Engineer: The target is the recombinase RecA from Capnocytophaga, with this sequence: MSFTTQQRKELTALKGIGDVFVTRLEQMGLDSVDKLAEASVDFILSAGAAITKSTCYKNSPQARKAAEEAIYWATEKLKKENVT

The starting minibinder is: MSAEQQVDALADEAIRKAGGNKADIRAIEAVRGLAKSAIRQTRSPRRKQRIVDIARAIIQVILNN

Modelled complex:
């Protein structure tokens, strides 16, 4: 499963989030709104470090803020989906 | 088989497949620790299984790079 075209556009419009970051989320299996909302910042950073085989990623303030923004986006999307 | 046992089995098999590649082994060991920590913090069996599935996916990416 992967993010829809619209979801990907919304994610990449967020400050500090580009296509590479979204692809990384999909590679770590966080490829839907509900999965992303359940993730923690530390999980995203650590999984990203494992995928890239690099320790620099998880120490980046920019990567941390991007993860925070992505989780917030997913959380707000779930609230919107529960409106009925 | 518990979710942590499933993660250990996935990691052990992946380490064998890594064939002595130290970067792959280090990355797989990092995923093992990360997934087991997340499993311990989760009460729902369904969410635990989701974490196992995520770990499997990440390990496949590691091995394919």

Analyst: All the structures and effects discussed here come from computation, and none is an experimental measurement.

Engineer: The first step is V61A, in helix 3 of the binder. What happens?

Analyst: Predicted affinity stays about the same. Valine rests against the target's Q27 and I51, while the shorter alanine reaches only I51, so the Q27 contact seems to add little. The starting design remains the parent, the best design so far, on which the next mutation is made.

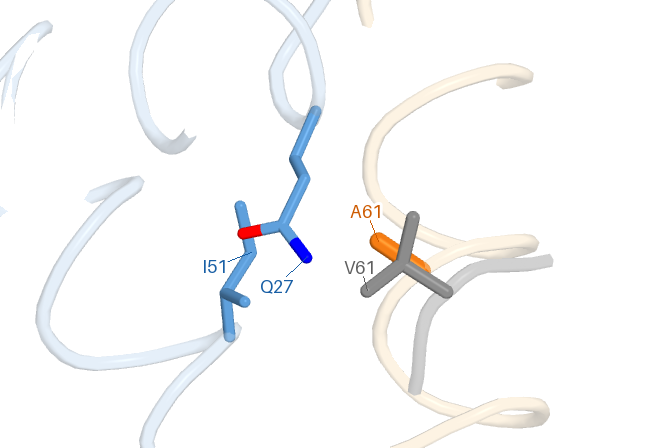
V61A beside target Q27 and I51, with the old side chain in gray, the new one in orange and target residues in blue. Each close-up shows one of several predicted models, with close polar atoms joined by dashes; the text follows the consensus of the predictions, so the two can differ.

Engineer: What if V61A comes with A23R and E29G in helix 2?

Analyst: Again, predicted binding is essentially unchanged. Binder position 23 only grazes target K53 as either alanine or arginine, and position 29 has no lasting contact before or after. A61 still meets target I51. None of these mutations is carried forward.

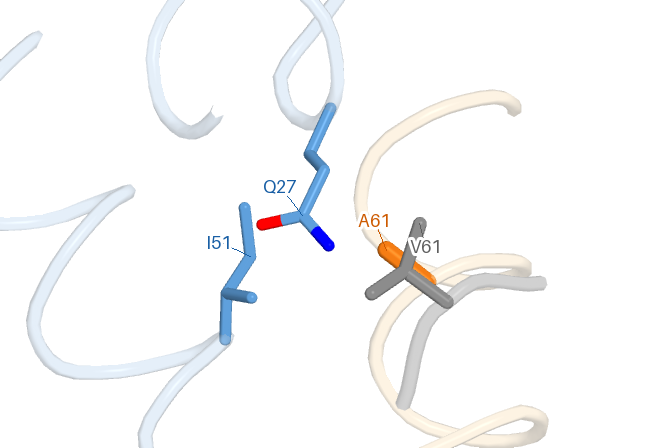
V61A with target Q27 and I51.

Engineer: How does the binder fare with L34R, R47L and I62Y together?

Analyst: The modelled interaction gets much weaker. In the parent, L34 lies against target F43, S46 and A47, and R47 forms a salt bridge with target E38. Binder I62 touches target A50 and makes a backbone hydrogen bond to target K53. The variant cannot be placed reliably. A charge on a largely nonpolar patch, a lost ion pair or a bulky ring could each be responsible.

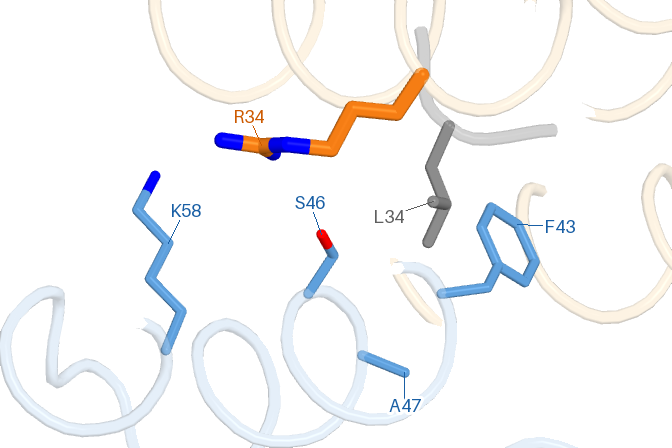
L34R with target F43, S46, A47 and K58.

Engineer: And L34Q alone, in helix 2?

Analyst: Predicted affinity falls, and the binder's position becomes uncertain. Glutamine is close to leucine in size but ends in a polar amide, which probably makes it a poorer partner for the ring of target F43 and the methyl group of target A47. Leucine stays.

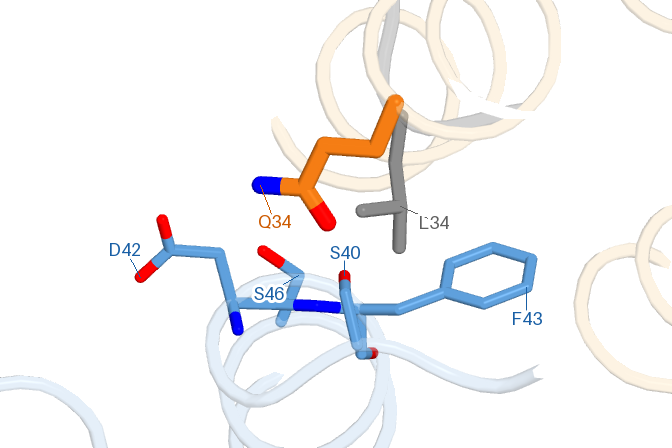
L34Q, with the parent overlaid on the variant's pose, near target S40, D42, F43 and S46.

Engineer: What does D24I do, earlier in the same helix?

Analyst: Predicted binding is far weaker. The parent's aspartate pairs with the positive charge of target K53, which isoleucine cannot do. No dependable arrangement emerges for the variant, but losing that salt bridge is a plausible cause.

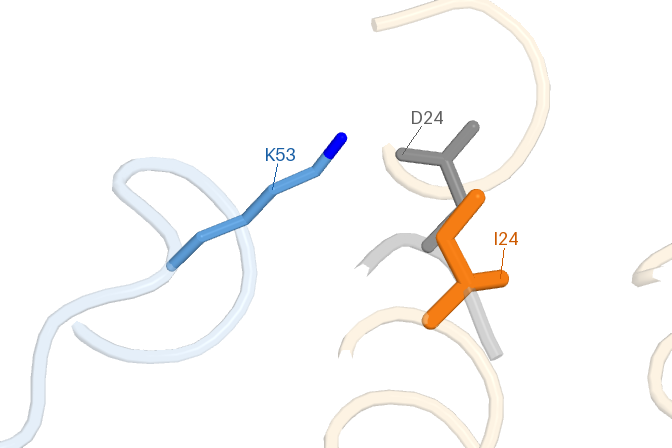
D24I beside target K53.

Engineer: Next door is A23R, this time by itself. Does it matter?

Analyst: It makes no real difference to predicted affinity. Alanine only brushes target K53, and arginine settles on no target residue. This position seems peripheral despite its neighbour's role, and the parent keeps alanine.

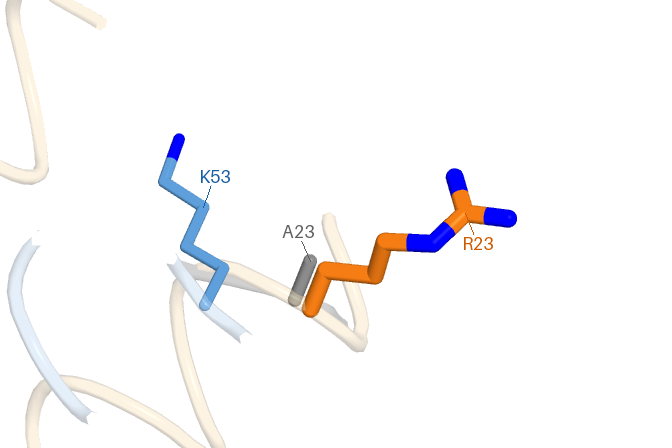
A23R near target K53.

Engineer: What about R50T, in helix 3?

Analyst: The modelled interaction is about as strong as before. Arginine forms salt bridges with target D34 and E38 and leans on target K35, whereas threonine holds none of these. The contacts don't explain why the loss costs so little. The parent is unchanged.

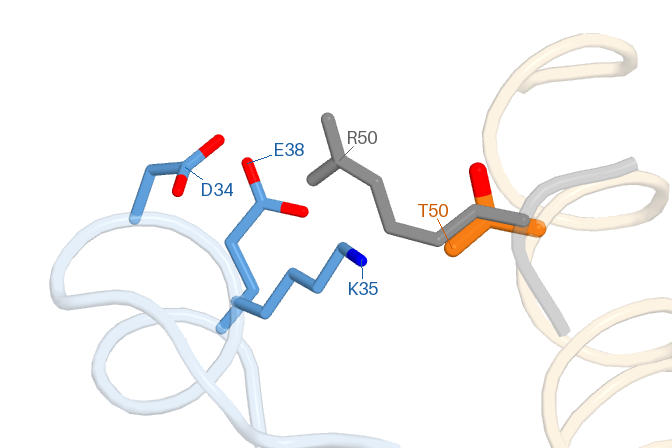
R50T with target D34, K35 and E38.

Engineer: Back at binder position 61, how does V61L compare?

Analyst: Predicted affinity falls sharply, and the complex has no reliable geometry. Valine fits against target Q27 and I51, and alanine is tolerated there. Leucine is also nonpolar but reaches farther, which suggests that the site has little room to spare.

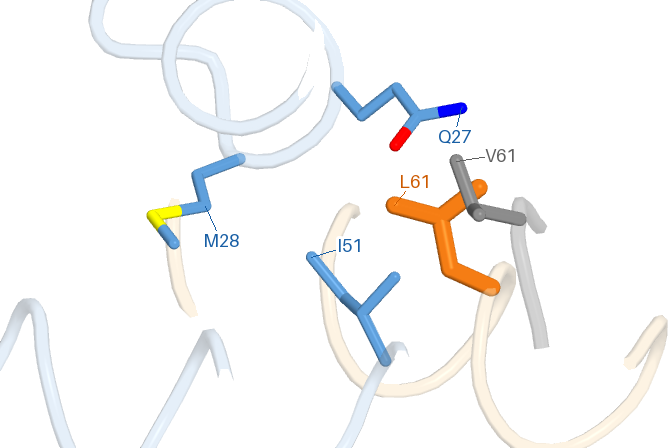
V61L with target Q27, M28 and I51.

Engineer: The next step is V31K, in helix 2. What is the result?

Analyst: Much weaker predicted binding. Valine makes only glancing contact with target A50, so there is little direct contact to lose. The variant's placement is uncertain, but a long, charged lysine may be hard to accommodate so close to the target's surface.

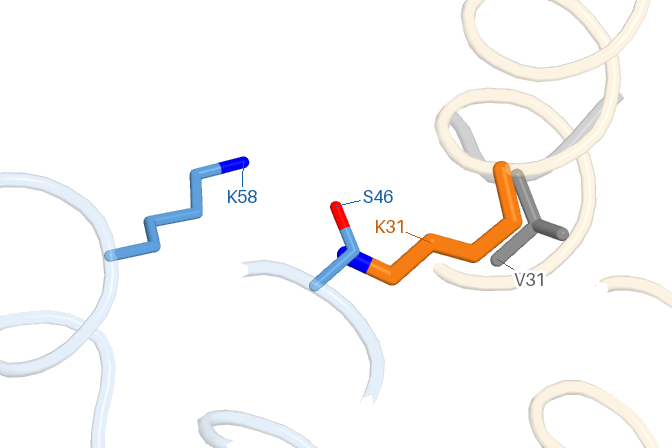
V31K, with the parent overlaid on the variant's pose, near target S46 and K58.

Engineer: What comes of I51L, in the binder's helix 3?

Analyst: Predicted affinity rises. The binder's isoleucine has no persistent target contact, but leucine reaches target F43, and binder A38 now meets that ring too. The two side chains are the same size and branch at different points, so the gain probably comes from a better fit around the phenylalanine. This variant becomes the parent.

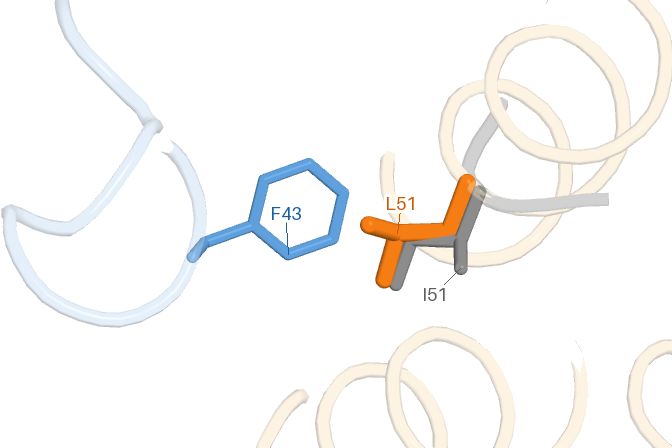
Binder I51L beside target F43.

Engineer: On that parent, what does A38L in helix 2 do?

Analyst: The modelled interaction gets weaker. Leucine touches target F43 as alanine does, but binder R47 loses its packing against target E38. The extra bulk may nudge the binder out of its close fit, and alanine is retained.

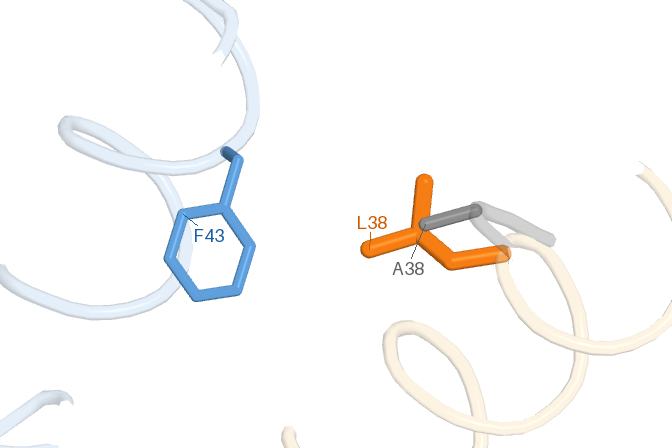
A38L beside target F43.

Engineer: And I58E, in helix 3?

Analyst: There is a large drop in predicted affinity. Isoleucine sits against target M28 and I51, both hydrophobic. No trustworthy pose is available for glutamate, but burying a carboxylate there would probably strip away its water without supplying a compensating charge.

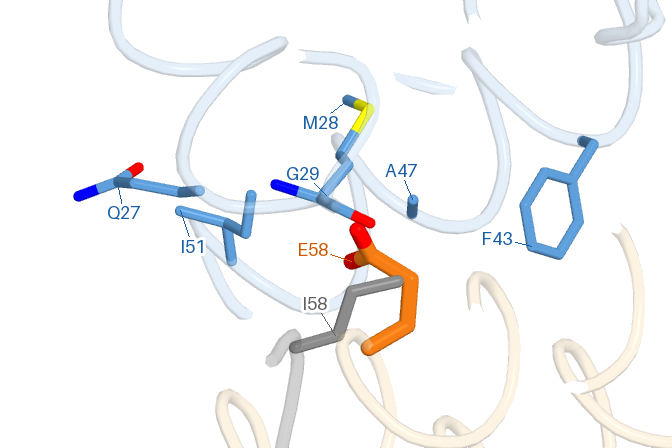
I58E with target Q27, M28, G29, F43, A47 and I51.

Engineer: How does R50T behave now that the parent carries I51L?

Analyst: Predicted binding holds about level. The salt bridges to target D34 and E38 disappear, although threonine keeps contact with target K35 this time. Those ion pairs appear dispensable, perhaps because water competes well for the charges. The parent keeps R50.

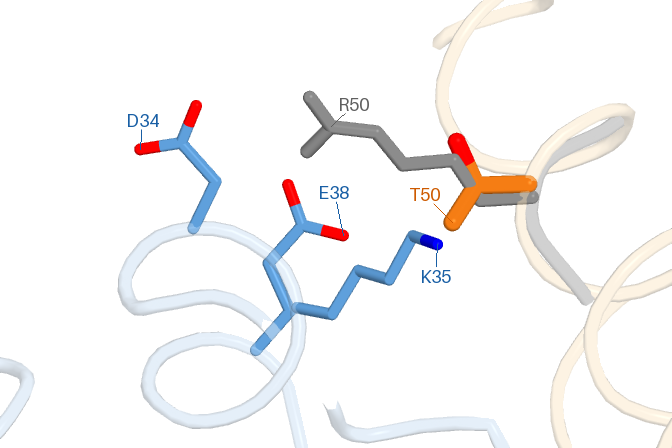
R50T near target D34, K35 and E38.

Engineer: What happens with L34I, R47N and I54W in one step?

Analyst: The modelled interaction weakens greatly, leaving no well-defined complex. L34I changes the branching next to target F43, and R47N removes the charge that pairs with target E38. I54W puts a large ring in helix 3, where isoleucine fits against target G29 and F43. Any of them could contribute, and this step cannot separate them.

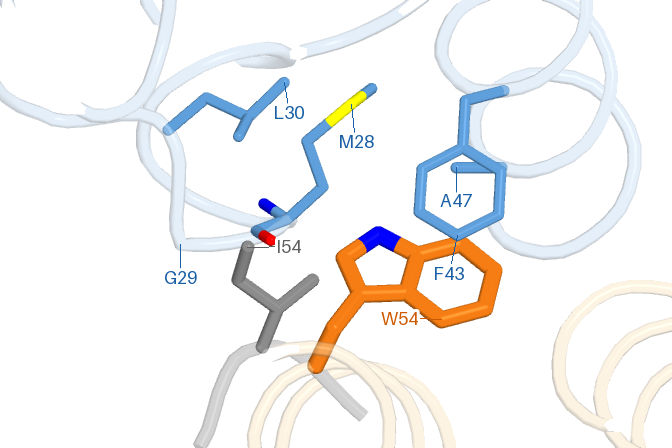
I54W with target M28, G29, L30, F43 and A47.

Engineer: And the combination of D24N, I54L and A57Y?

Analyst: Predicted binding is much weaker, and the docking is uncertain. Asparagine lacks the charge for the salt bridge to target K53, while leucine alters the shape presented to target G29 and F43. Tyrosine adds bulk in helix 3, where alanine just skims target Q27 and G29. Losing the charge would fit the D24I result, but no single mutation can be blamed.

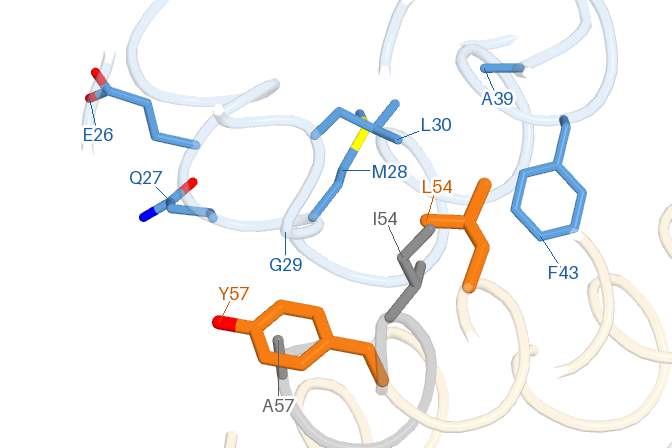
I54L and A57Y with target residues including Q27, M28, G29 and F43.

Engineer: What does A27V do in helix 2?

Analyst: It lowers predicted affinity steeply. Binder A27 lies against target A50, and facing alanines let helices approach closely. Valine's extra methyl groups may prevent that approach, though the variant's pose is too uncertain to show it.

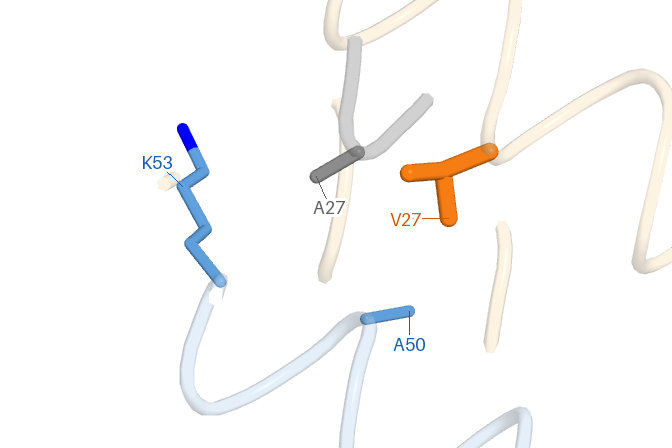
A27V with target A50 and K53.

Engineer: How about the same substitution farther along that helix, A35V?

Analyst: The modelled interaction gets much stronger. Alanine has no stable contact here, while valine reaches target F43. It probably fills spare space beside the ring and buries more nonpolar surface. A35V joins I51L in the parent.

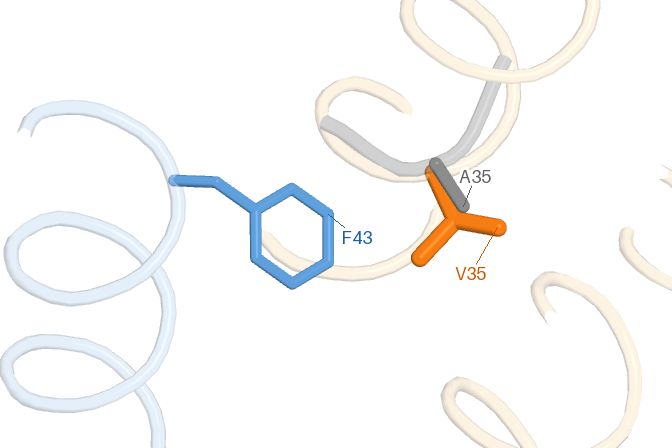
A35V beside target F43.

Engineer: With that in place, what is the effect of L34G?

Analyst: Predicted affinity falls a long way. Glycine loses leucine's contacts with target F43, S46 and A47, and binder A38 and L51 come away from F43 as well. Leucine therefore seems to support the surrounding cluster, and glycine's flexibility may also loosen helix 2. L34 stays.

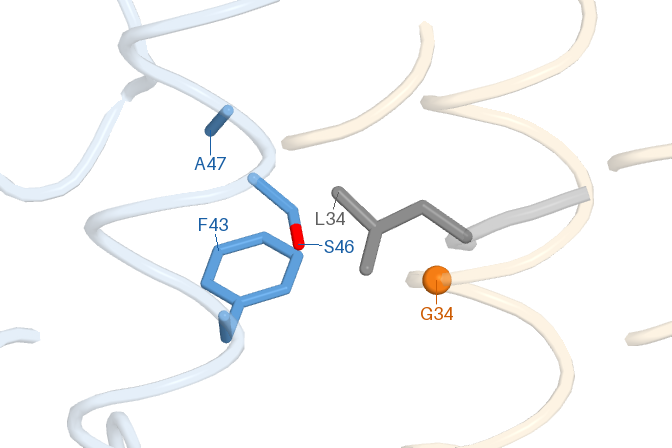
L34G with target F43, S46 and A47.

Engineer: What about N21R, in a binder loop, together with V31T and R50T?

Analyst: Predicted binding is stronger, and all three are carried forward. Binder position 21 has no regular target contact in either form, and T31 only grazes target A50, as valine does. T50 gives up the salt bridges to target D34 and E38 while still touching K35. These contacts don't account for the gain. R50T alone changes little on earlier parents, and none of the three is isolated on this one, so the credit belongs to the set.

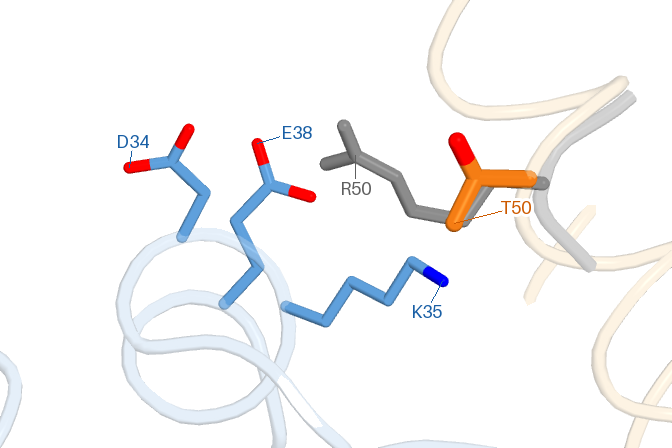
R50T alongside target D34, K35 and E38.

Engineer: Which design is best overall?

Analyst: The one carrying N21R, V31T, A35V, R50T and I51L. Its predicted binding is far stronger than the starting design's, and its interface is modelled with confidence. Its sequence is: MSAEQQVDALADEAIRKAGGRKADIRAIEATRGLVKSAIRQTRSPRRKQTLVDIARAIIQVILNN

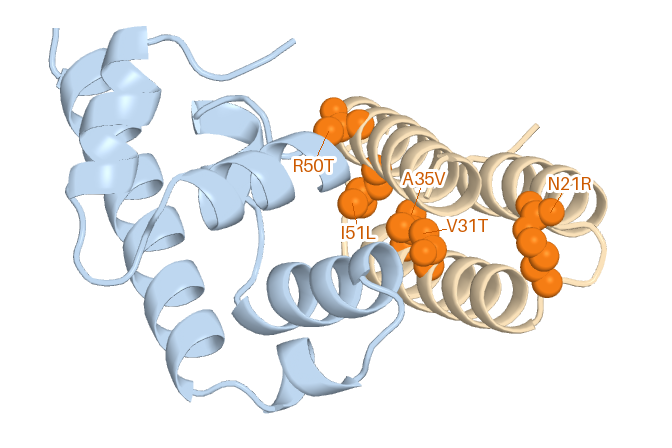
The whole final complex, with the target in pale blue, the binder in pale orange and the side chains that differ from the start as orange spheres.

Engineer: So what does this target want from a binder?

Analyst: The predictions favor a closely fitted nonpolar cluster around target F43. On the binder, that means leucine at 34 and 51, valine at 35, a small alanine at 38 and isoleucine at 54. Nearby, they favor hydrophobic I58 against target M28 and I51, a small A27 against target A50, and a negative charge at 24 for target K53. Binder position 61 accepts valine or alanine.

The best design also keeps R47 paired with target E38, and I62 against target A50 with its backbone hydrogen bond to K53. Like binder I54, these change only in combinations, so their individual importance is unresolved. Binder position 23 tolerates arginine, and position 50 can do without its salt bridges.

The predictions disfavor extra bulk at binder positions 27, 38 and 61, glutamine or glycine at 34, lysine at 31, glutamate at 58, and a nonpolar replacement for D24. They favor added hydrophobic contact where there seems to be room beside target F43, and small side chains where the two proteins already sit close together.